# Reading a nanobody interface on a DUF1876 protein

Our target is a DUF1876 domain-containing protein from Streptomycetaceae, possibly just one domain of it: MRLRFIAKDPESPDGDSSTVWVDEENSDLVIQGLKADDGTEEECRRTGRIPEHEGVFRVPARMVRALREACDVAERGADRRTAEGHGTDGRSPGDA

Our starting binder is a nanobody of 121 residues: QVQLVESGGGLVQAGGSLRLSCAASGFIARILQMWWYRQAPGKEREWVAAISLLGSARWYADSVKGRFTISRDNAKNTVYLQMNSLKPEDTAVYYCNVLVLLPSGRVEQYWGQGTQVTVSA

Modelled complex:
Amino acid sequence: MRLRFIAKDPESPDGDSSTVWVDEENSDLVIQGLKADDGTEEECRRTGRIPEHEGVFRVPARMVRALREACDVAERGADRRTAEGHGTDGRSPGDA
Amino acid sequence: QVQLVESGGGLVQAGGSLRLSCAASGFIARILQMWWYRQAPGKEREWVAAISLLGSARWYADSVKGRFTISRDNAKNTVYLQMNSLKPEDTAVYYCNVLVLLPSGRVEQYWGQGTQVTVSA
Repeated sequence: MRLRFIAKDPESPDGDSSTVWVDEENSDLVIQGLKADDGTEEECRRTGRIPEHEGVFRVPARMVRALREACDVAERGADRRTAEGHGTDGRSPGDA
Repeated sequence: QVQLVESGGGLVQAGGSLRLSCAASGFIARILQMWWYRQAPGKEREWVAAISLLGSARWYADSVKGRFTISRDNAKNTVYLQMNSLKPEDTAVYYCNVLVLLPSGRVEQYWGQGTQVTVSA
């Protein structure tokens, strides 16, 4: 799979199932979260525009360590691509 | 085929400790997320603890926080539940549940058969 699963919110597996993946092709984080309400979006707009093709999403605090784990995975993938020239070296210095 | 084998249940006095294990084996590319659930007689199955892919995120039901600790050993495809300060209310059949990436690329969930934990007053 191109998306590497990291964690899913255990308290709402079918409802509010916040989830985080790492895209293994480019080390992007892919995040499923709750759509922000209008009040939250209004406050976010005080520091910049939100174009129509972008959204504001909420990830529950219980998922914060999951996001940190995803960041660690993404950083190791990015470091490996930079150091190894796209992973053709055969060495594994950045493996977890 | 994926198999889950739970172990470590038994009879213990209140205040005691048990360590549950759930080992996954079979046709597995990767174990993703792992949970412990429990079901007491006459009650609905309830979530107890969960652990993320690398173990940095761990979650607990309010009823077990501070007493139970979930951990995993990815080299052994095994999840553990350390249960301390056990209470009669913890008496239940404990089940592991795992989210598995198969070599085919499919993601599927599997349940163990359960292990009995009995806590006497």

The site has three parts: a target strand from R4 to K8, a loop carrying P10 and E11, and a helical surface that includes R62, R65, A66 and E69. The nanobody's CDR1 meets the strand, CDR2 reaches across strand, loop and helix, and CDR3 touches the target's F5 and M1. We number each chain sequentially, with no antibody scheme.

Every structure and binding outcome here is a computer prediction, and none comes from an experiment. Each mutant is built on, and compared with, the best design so far, which we call the template.

## 1. S56T

We begin in CDR2 with S56T, and predicted binding is essentially unchanged. The serine rests against the target's E69 and hydrogen bonds to it through the backbone. Threonine keeps that bond and adds one from its side chain, while binder Q33 picks up contact with target K8. An extra hydrogen bond need not pay, perhaps because water serves these groups equally well. We keep the serine.

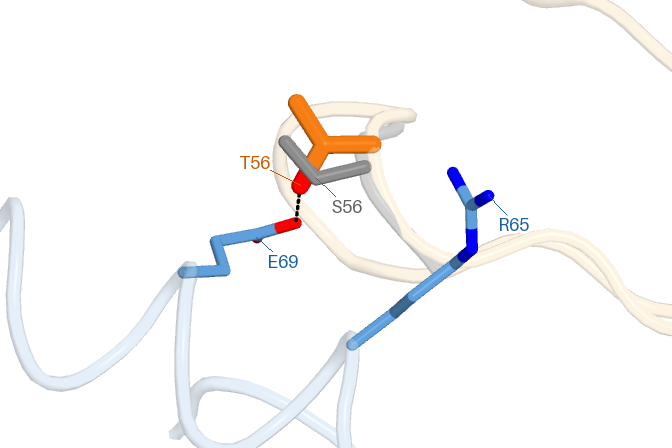
S56T beside target R65 and E69, with the old side chain in gray, the new one in orange and target residues in blue. These views use one predicted model apiece and draw its polar contacts as dashes; the text follows the consensus of the predictions, so the two can differ.

## 2. L53F

L53F, also in CDR2, has no clear predicted effect. Leucine lies against the target's I6, and their backbones share a hydrogen bond. Phenylalanine preserves both contacts but loses a backbone bond to target E69, and binder Q33 again reaches target K8. The larger ring seems to fit without adding much, so the template stands.

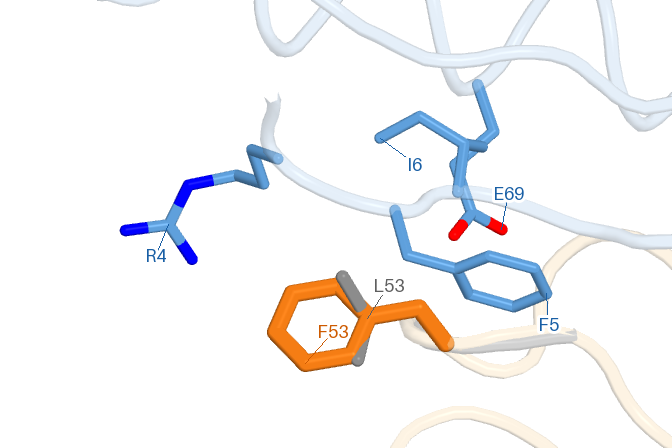
L53F with target R4, F5, I6 and E69.

## 3. S56G

Back at position 56, S56G is predicted to bind better. Glycine gives up the serine's packing against target E69 and retains the backbone hydrogen bond. How could less contact help? The contacts alone don't say, but glycine allows backbone angles that other residues resist, which may ease this turn of CDR2. This mutant becomes our template.

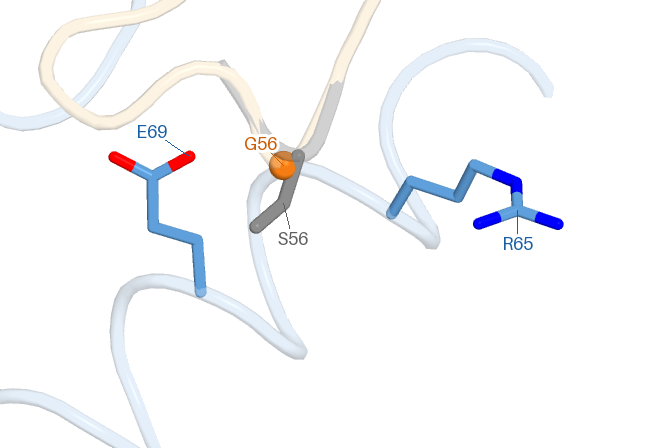
S56G next to target R65 and E69.

## 4. R30N, Q33S, L54V, W59Y

Now we combine R30N and Q33S in CDR1 with L54V and W59Y in CDR2, and computed binding goes down sharply. In the template, R30 sits near the target's R4, Q33 contacts its F5 and K8, L54 its E69, and W59 its P10 and R62. The mutant has no reliable bound position, so we cannot read new contacts or blame any one mutation. We set it aside.

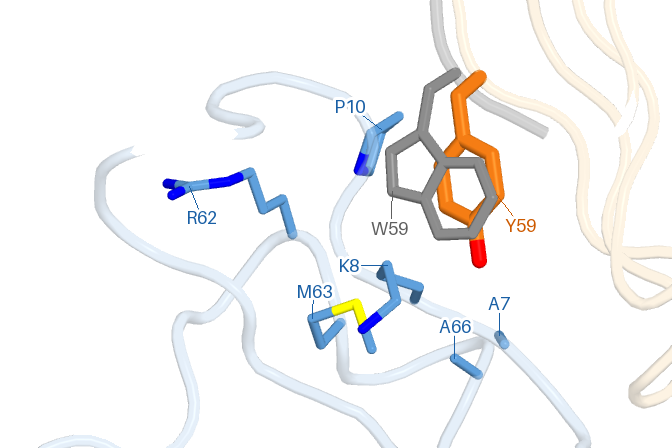
W59Y, with the mutant overlaid on the template's pose, among target A7, K8, P10, R62, M63 and A66.

## 5. L99N

In CDR3, L99N is expected to hurt. Leucine nestles against the target's F5, whereas asparagine makes no lasting contact with the target. A polar amide is probably a poor substitute for a hydrocarbon beside that aromatic ring. Leucine stays.

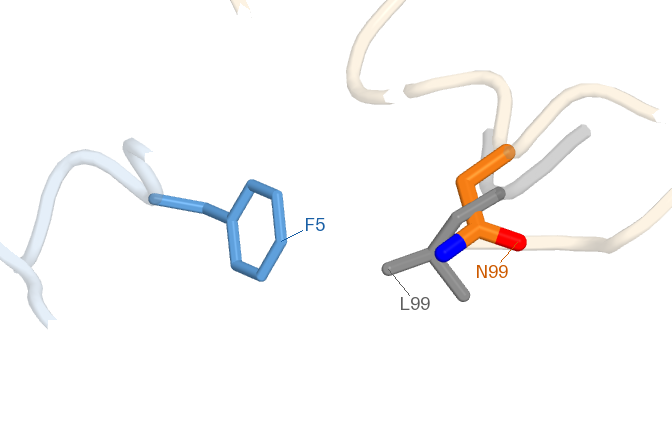
L99N beside target F5.

## 6. R30E

With R30E in CDR1, predicted affinity is higher. The binder's arginine places a positive charge close to the target's R4, also positive. Glutamate forms a salt bridge there, and binder W59 gains contact with target A66. Turning repulsion into attraction is the likely reason for the gain, and we carry E30 forward alongside G56.

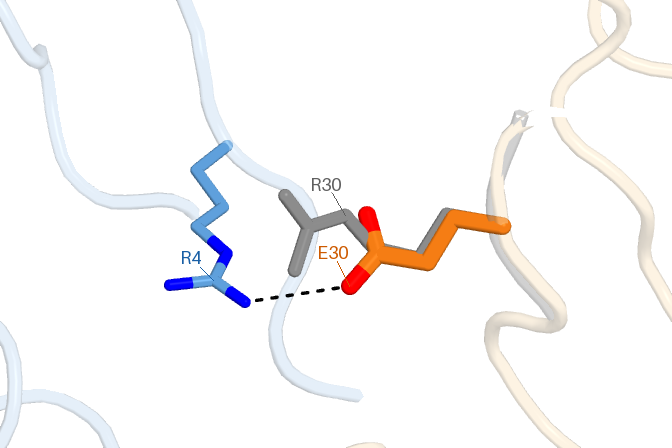
R30E facing target R4.

## 7. L32V

The predicted effect of L32V, in CDR1, is strongly negative. Yet valine still touches the target's F5, just as leucine does. Elsewhere, binder Q33 loses contact with target K8, L53 gains a backbone bond to target E69, and W59 reaches target M63. These small exchanges hardly explain such a drop. Possibly the shorter, beta-branched valine fits the ring less well or reshapes CDR1. We keep leucine.

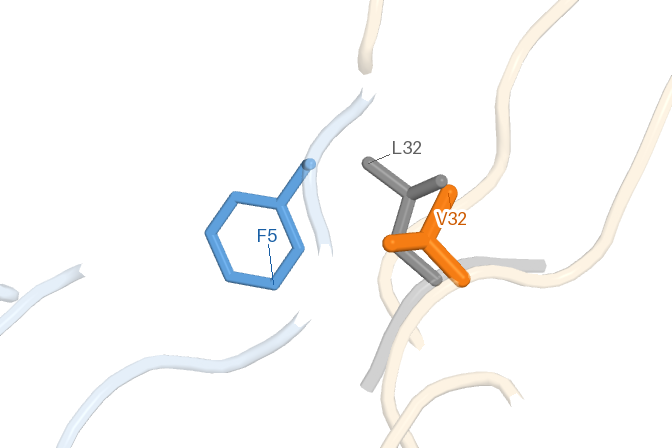
L32V against target F5.

## 8. L53T

L53T leaves computed binding about level. Threonine retains the packing and the backbone pairing with the target's I6, and its hydroxyl adds a bond to that residue's backbone. Leucine, phenylalanine and threonine all fare similarly, which suggests that the main chain does much of the work here. The template is unchanged.

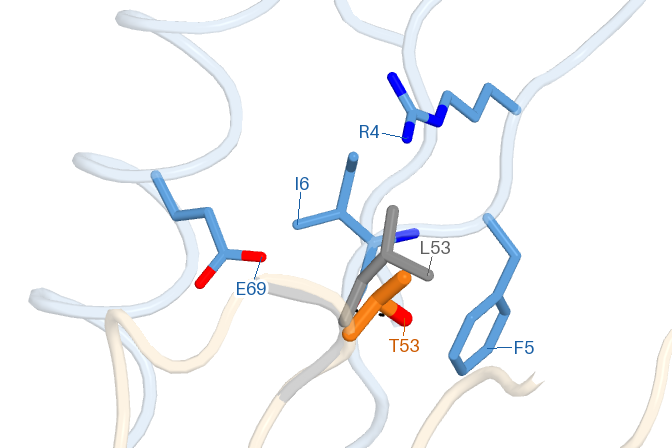
L53T near target R4, F5, I6 and E69.

## 9. Q33F, S52R, G55R, G56N

A mutant carrying Q33F, S52R, G55R and G56N is predicted to bind much worse. In the template, Q33 hydrogen bonds to the backbone of target K8, S52 and G56 bond to target E69, and G55 grazes it. Arginines near a glutamate might look attractive, but no convincing complex emerges. All four replacements are larger, so crowding is plausible, though we cannot separate their effects. None is kept.

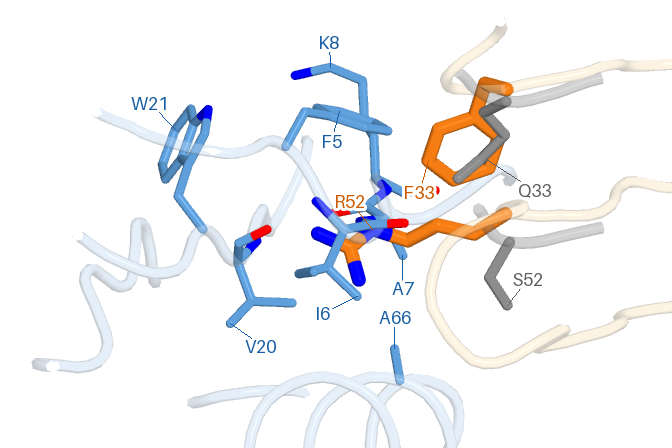
Q33F and S52R, with the mutant superimposed on the template's pose, near target F5, I6, A7, K8, V20, W21 and A66.

## 10. G56F

For G56F, predicted affinity is lower. Phenylalanine keeps the backbone bond to target E69 and spreads across the target's R68, E69 and D72. Binder L53 gains a backbone bond to E69, while W59 loses target A66. The ring covers a charged surface, which may be a poor trade for glycine's flexibility. We stay with glycine.

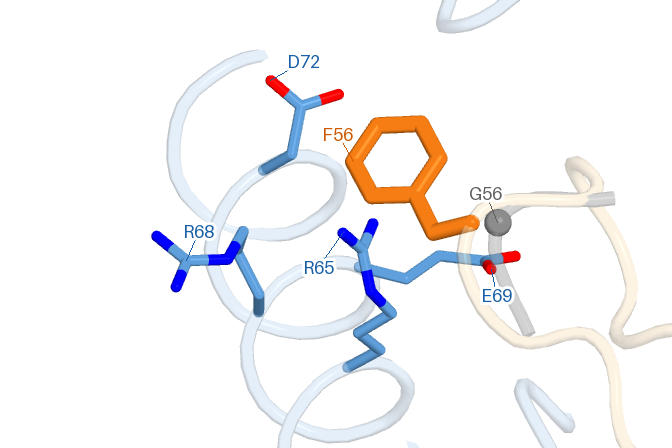
G56F alongside target R65, R68, E69 and D72.

## 11. Q33Y, G56Q, W59Q, L101F

Together, Q33Y, G56Q, W59Q and L101F have a large negative predicted effect. They replace the binder's contacts with target F5 and K8, the glycine at target E69, the indole spanning target P10, R62 and A66, and a light touch on target M1. How this mutant would dock is uncertain. Losing the broad indole could matter, but it is only one candidate, and the template stands.

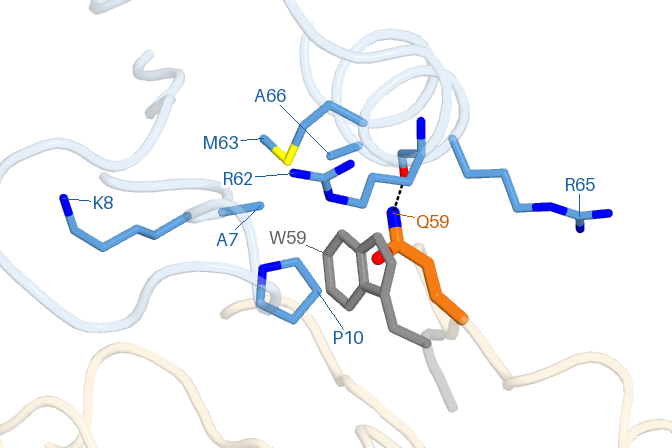
W59Q amid target A7, K8, P10, R62, M63, R65 and A66.

## 12. G55N

On its own, G55N in CDR2 is expected to hurt badly. The glycine only brushes the target's E69, yet with asparagine the complex has no dependable arrangement. So little direct contact cannot explain the loss. We might infer that the turn needs glycine's shape, or has no room for a side chain. G55 stays.

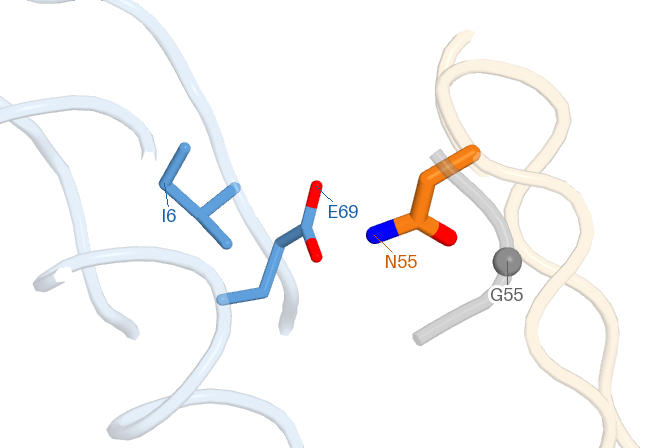
G55N near target I6 and E69.

## 13. L32V, G55T, G56R, G105D

Computed binding falls steeply with L32V, G55T, G56R and G105D. The original residues meet the target at F5, at E69 and, faintly for G105, at M1. The mutant cannot be placed with confidence. L32V is already damaging alone in the predictions, and both CDR2 glycines are gone too, so we learn little about G105D. We discard the set.

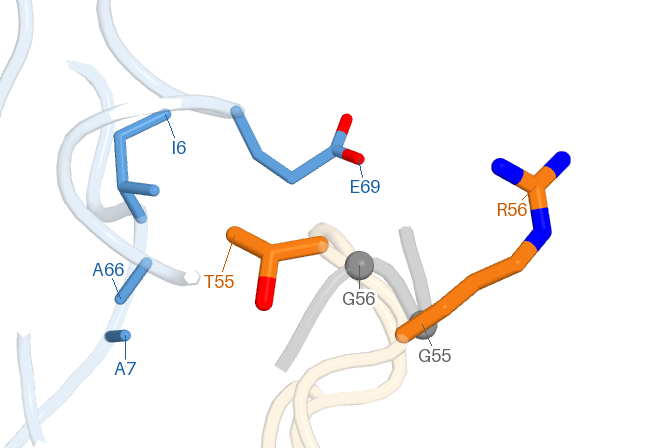
G55T and G56R with target I6, A7, A66 and E69.

## 14. S52L

S52L, in CDR2, is predicted to bind far worse. Serine's hydroxyl hydrogen bonds to the target's E69. Leucine cannot do that; it leans on target A7, and the whole nanobody shifts. New contacts appear with target K8, P10 and R65, but binder E30 loses its salt bridge, Q33 leaves target F5, and L53 loses its backbone bond to target I6. This small polar residue appears to help hold the binder in register, and we keep it.

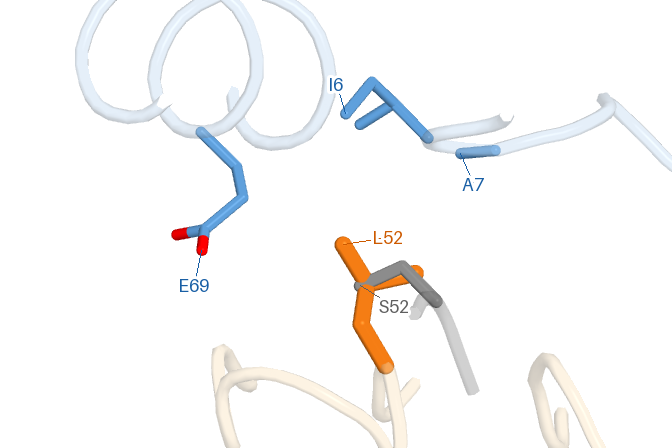
S52L among target I6, A7 and E69.

## 15. G56L, R58T, L101S, P103R

The combination of G56L, R58T, L101S and P103R lowers predicted affinity. Leucine at 56 keeps the backbone bond to target E69 and adds side-chain contact. L101S removes a slight touch on target M1, while binder positions 58 and 103 make no persistent target contact before or after. Losing G56 is a reasonable suspect, given G56F, but this mutant does not isolate it. The template holds.

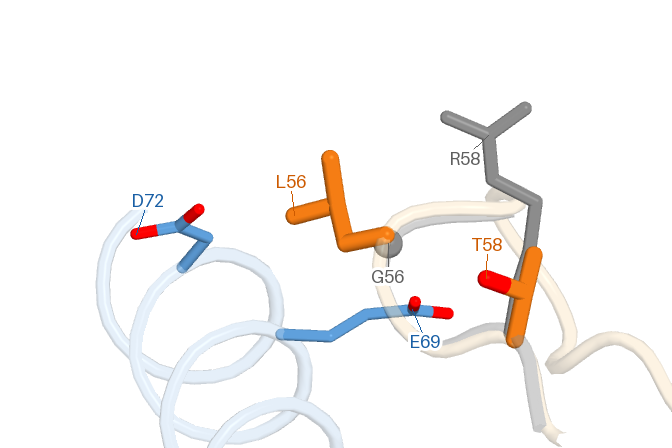
G56L and R58T with target E69 and D72.

## 16. Q33I, L53I, L54M, A57V

Q33I, L53I, L54M and A57V are together expected to hurt severely. In the template these positions meet the target's F5 and K8, its I6, its E69, and its R65 and A66, respectively. No trustworthy docking remains. Isoleucine cannot make glutamine's side-chain hydrogen bond, and valine may crowd the helix, but either explanation is a guess. We keep none of them.

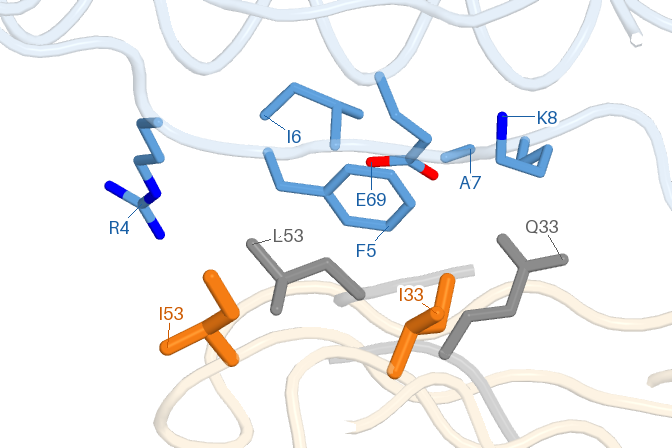
Q33I and L53I along target R4, F5, I6, A7, K8 and E69.

## 17. M34A, R58T, L101S, P103R

For M34A in CDR1, joined by R58T, L101S and P103R, the predicted effect is positive. None of the new residues makes steady contact with the target, and of the old ones only L101 skims target M1. The contacts therefore offer no explanation, though a change in how the loops sit is possible. Compared with mutant 15, this one both retains G56 and adds M34A, so no single mutation earns the credit. All four enter the template.

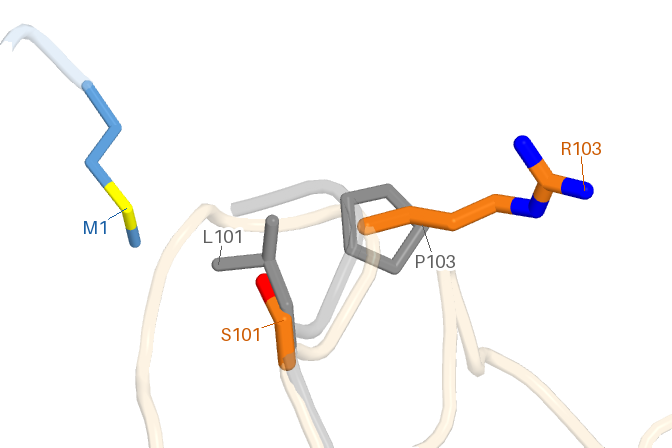
L101S and P103R with target M1.

## 18. W59E

With W59E in CDR2, computed binding drops a long way. Tryptophan lies across the target's P10, R62 and A66 and hydrogen bonds to the R62 backbone. Glutamate still touches P10 and forms a salt bridge with target R65, but gives up R62 and A66. The binder gains contacts at target A7, P10 and E11, while losing the E30 salt bridge and L53's hold on target R4 and I6. A new charge pair apparently cannot replace the broad ring, and tryptophan stays.

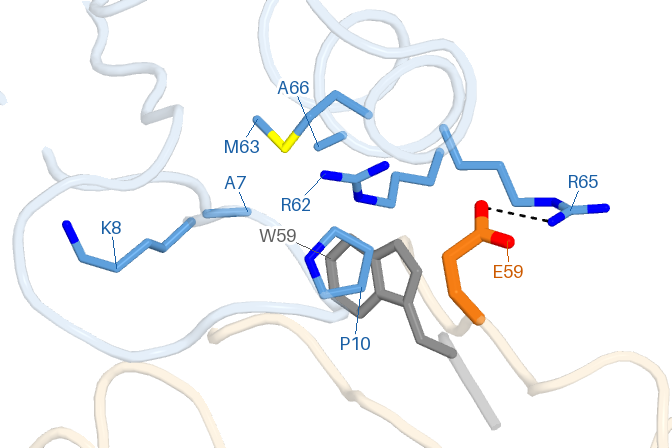
W59E surrounded by target A7, K8, P10, R62, M63, R65 and A66.

## What this target wants from a binder

The best design is mutant 17, which carries R30E, M34A, S56G, R58T, L101S and P103R: QVQLVESGGGLVQAGGSLRLSCAASGFIAEILQAWWYRQAPGKEREWVAAISLLGGATWYADSVKGRFTISRDNAKNTVYLQMNSLKPEDTAVYYCNVLVSLRSGRVEQYWGQGTQVTVSA

It is predicted to bind far better than the starting nanobody, although confidence in its modelled interface is only moderate.

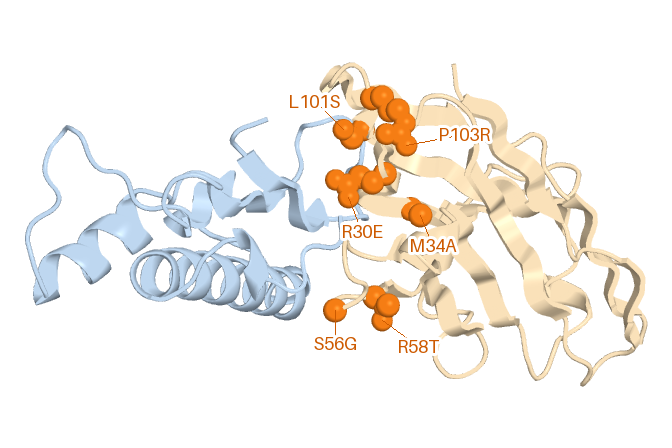
The final complex, with the target in pale blue, the binder in pale orange and side chains that differ from the start as orange spheres.

Along the target's strand, the predictions favor an acidic residue at binder position 30, opposite target R4, and leucines at 32 and 99 against target F5. Binder position 53 pairs its backbone with target I6 and tolerates varied side chains. Binder Q33 contacts target F5 and K8, though it is never mutated alone, so its importance is less certain.

At the helix, they favor a compact CDR2 around target E69: a small hydrogen-bonding serine at 52, glycines at 55 and 56, and backbone bonds from 54 and 56. Tryptophan at 59 links this helix to target P10, which binder W35, W47 and A50 also touch.

The predictions argue against a positive charge facing target R4, shorter or polar replacements for the leucines at target F5, bulk in the CDR2 turn, and trading the tryptophan for a salt bridge. On this surface, they favor preserving the fit of the loops over simply adding contacts.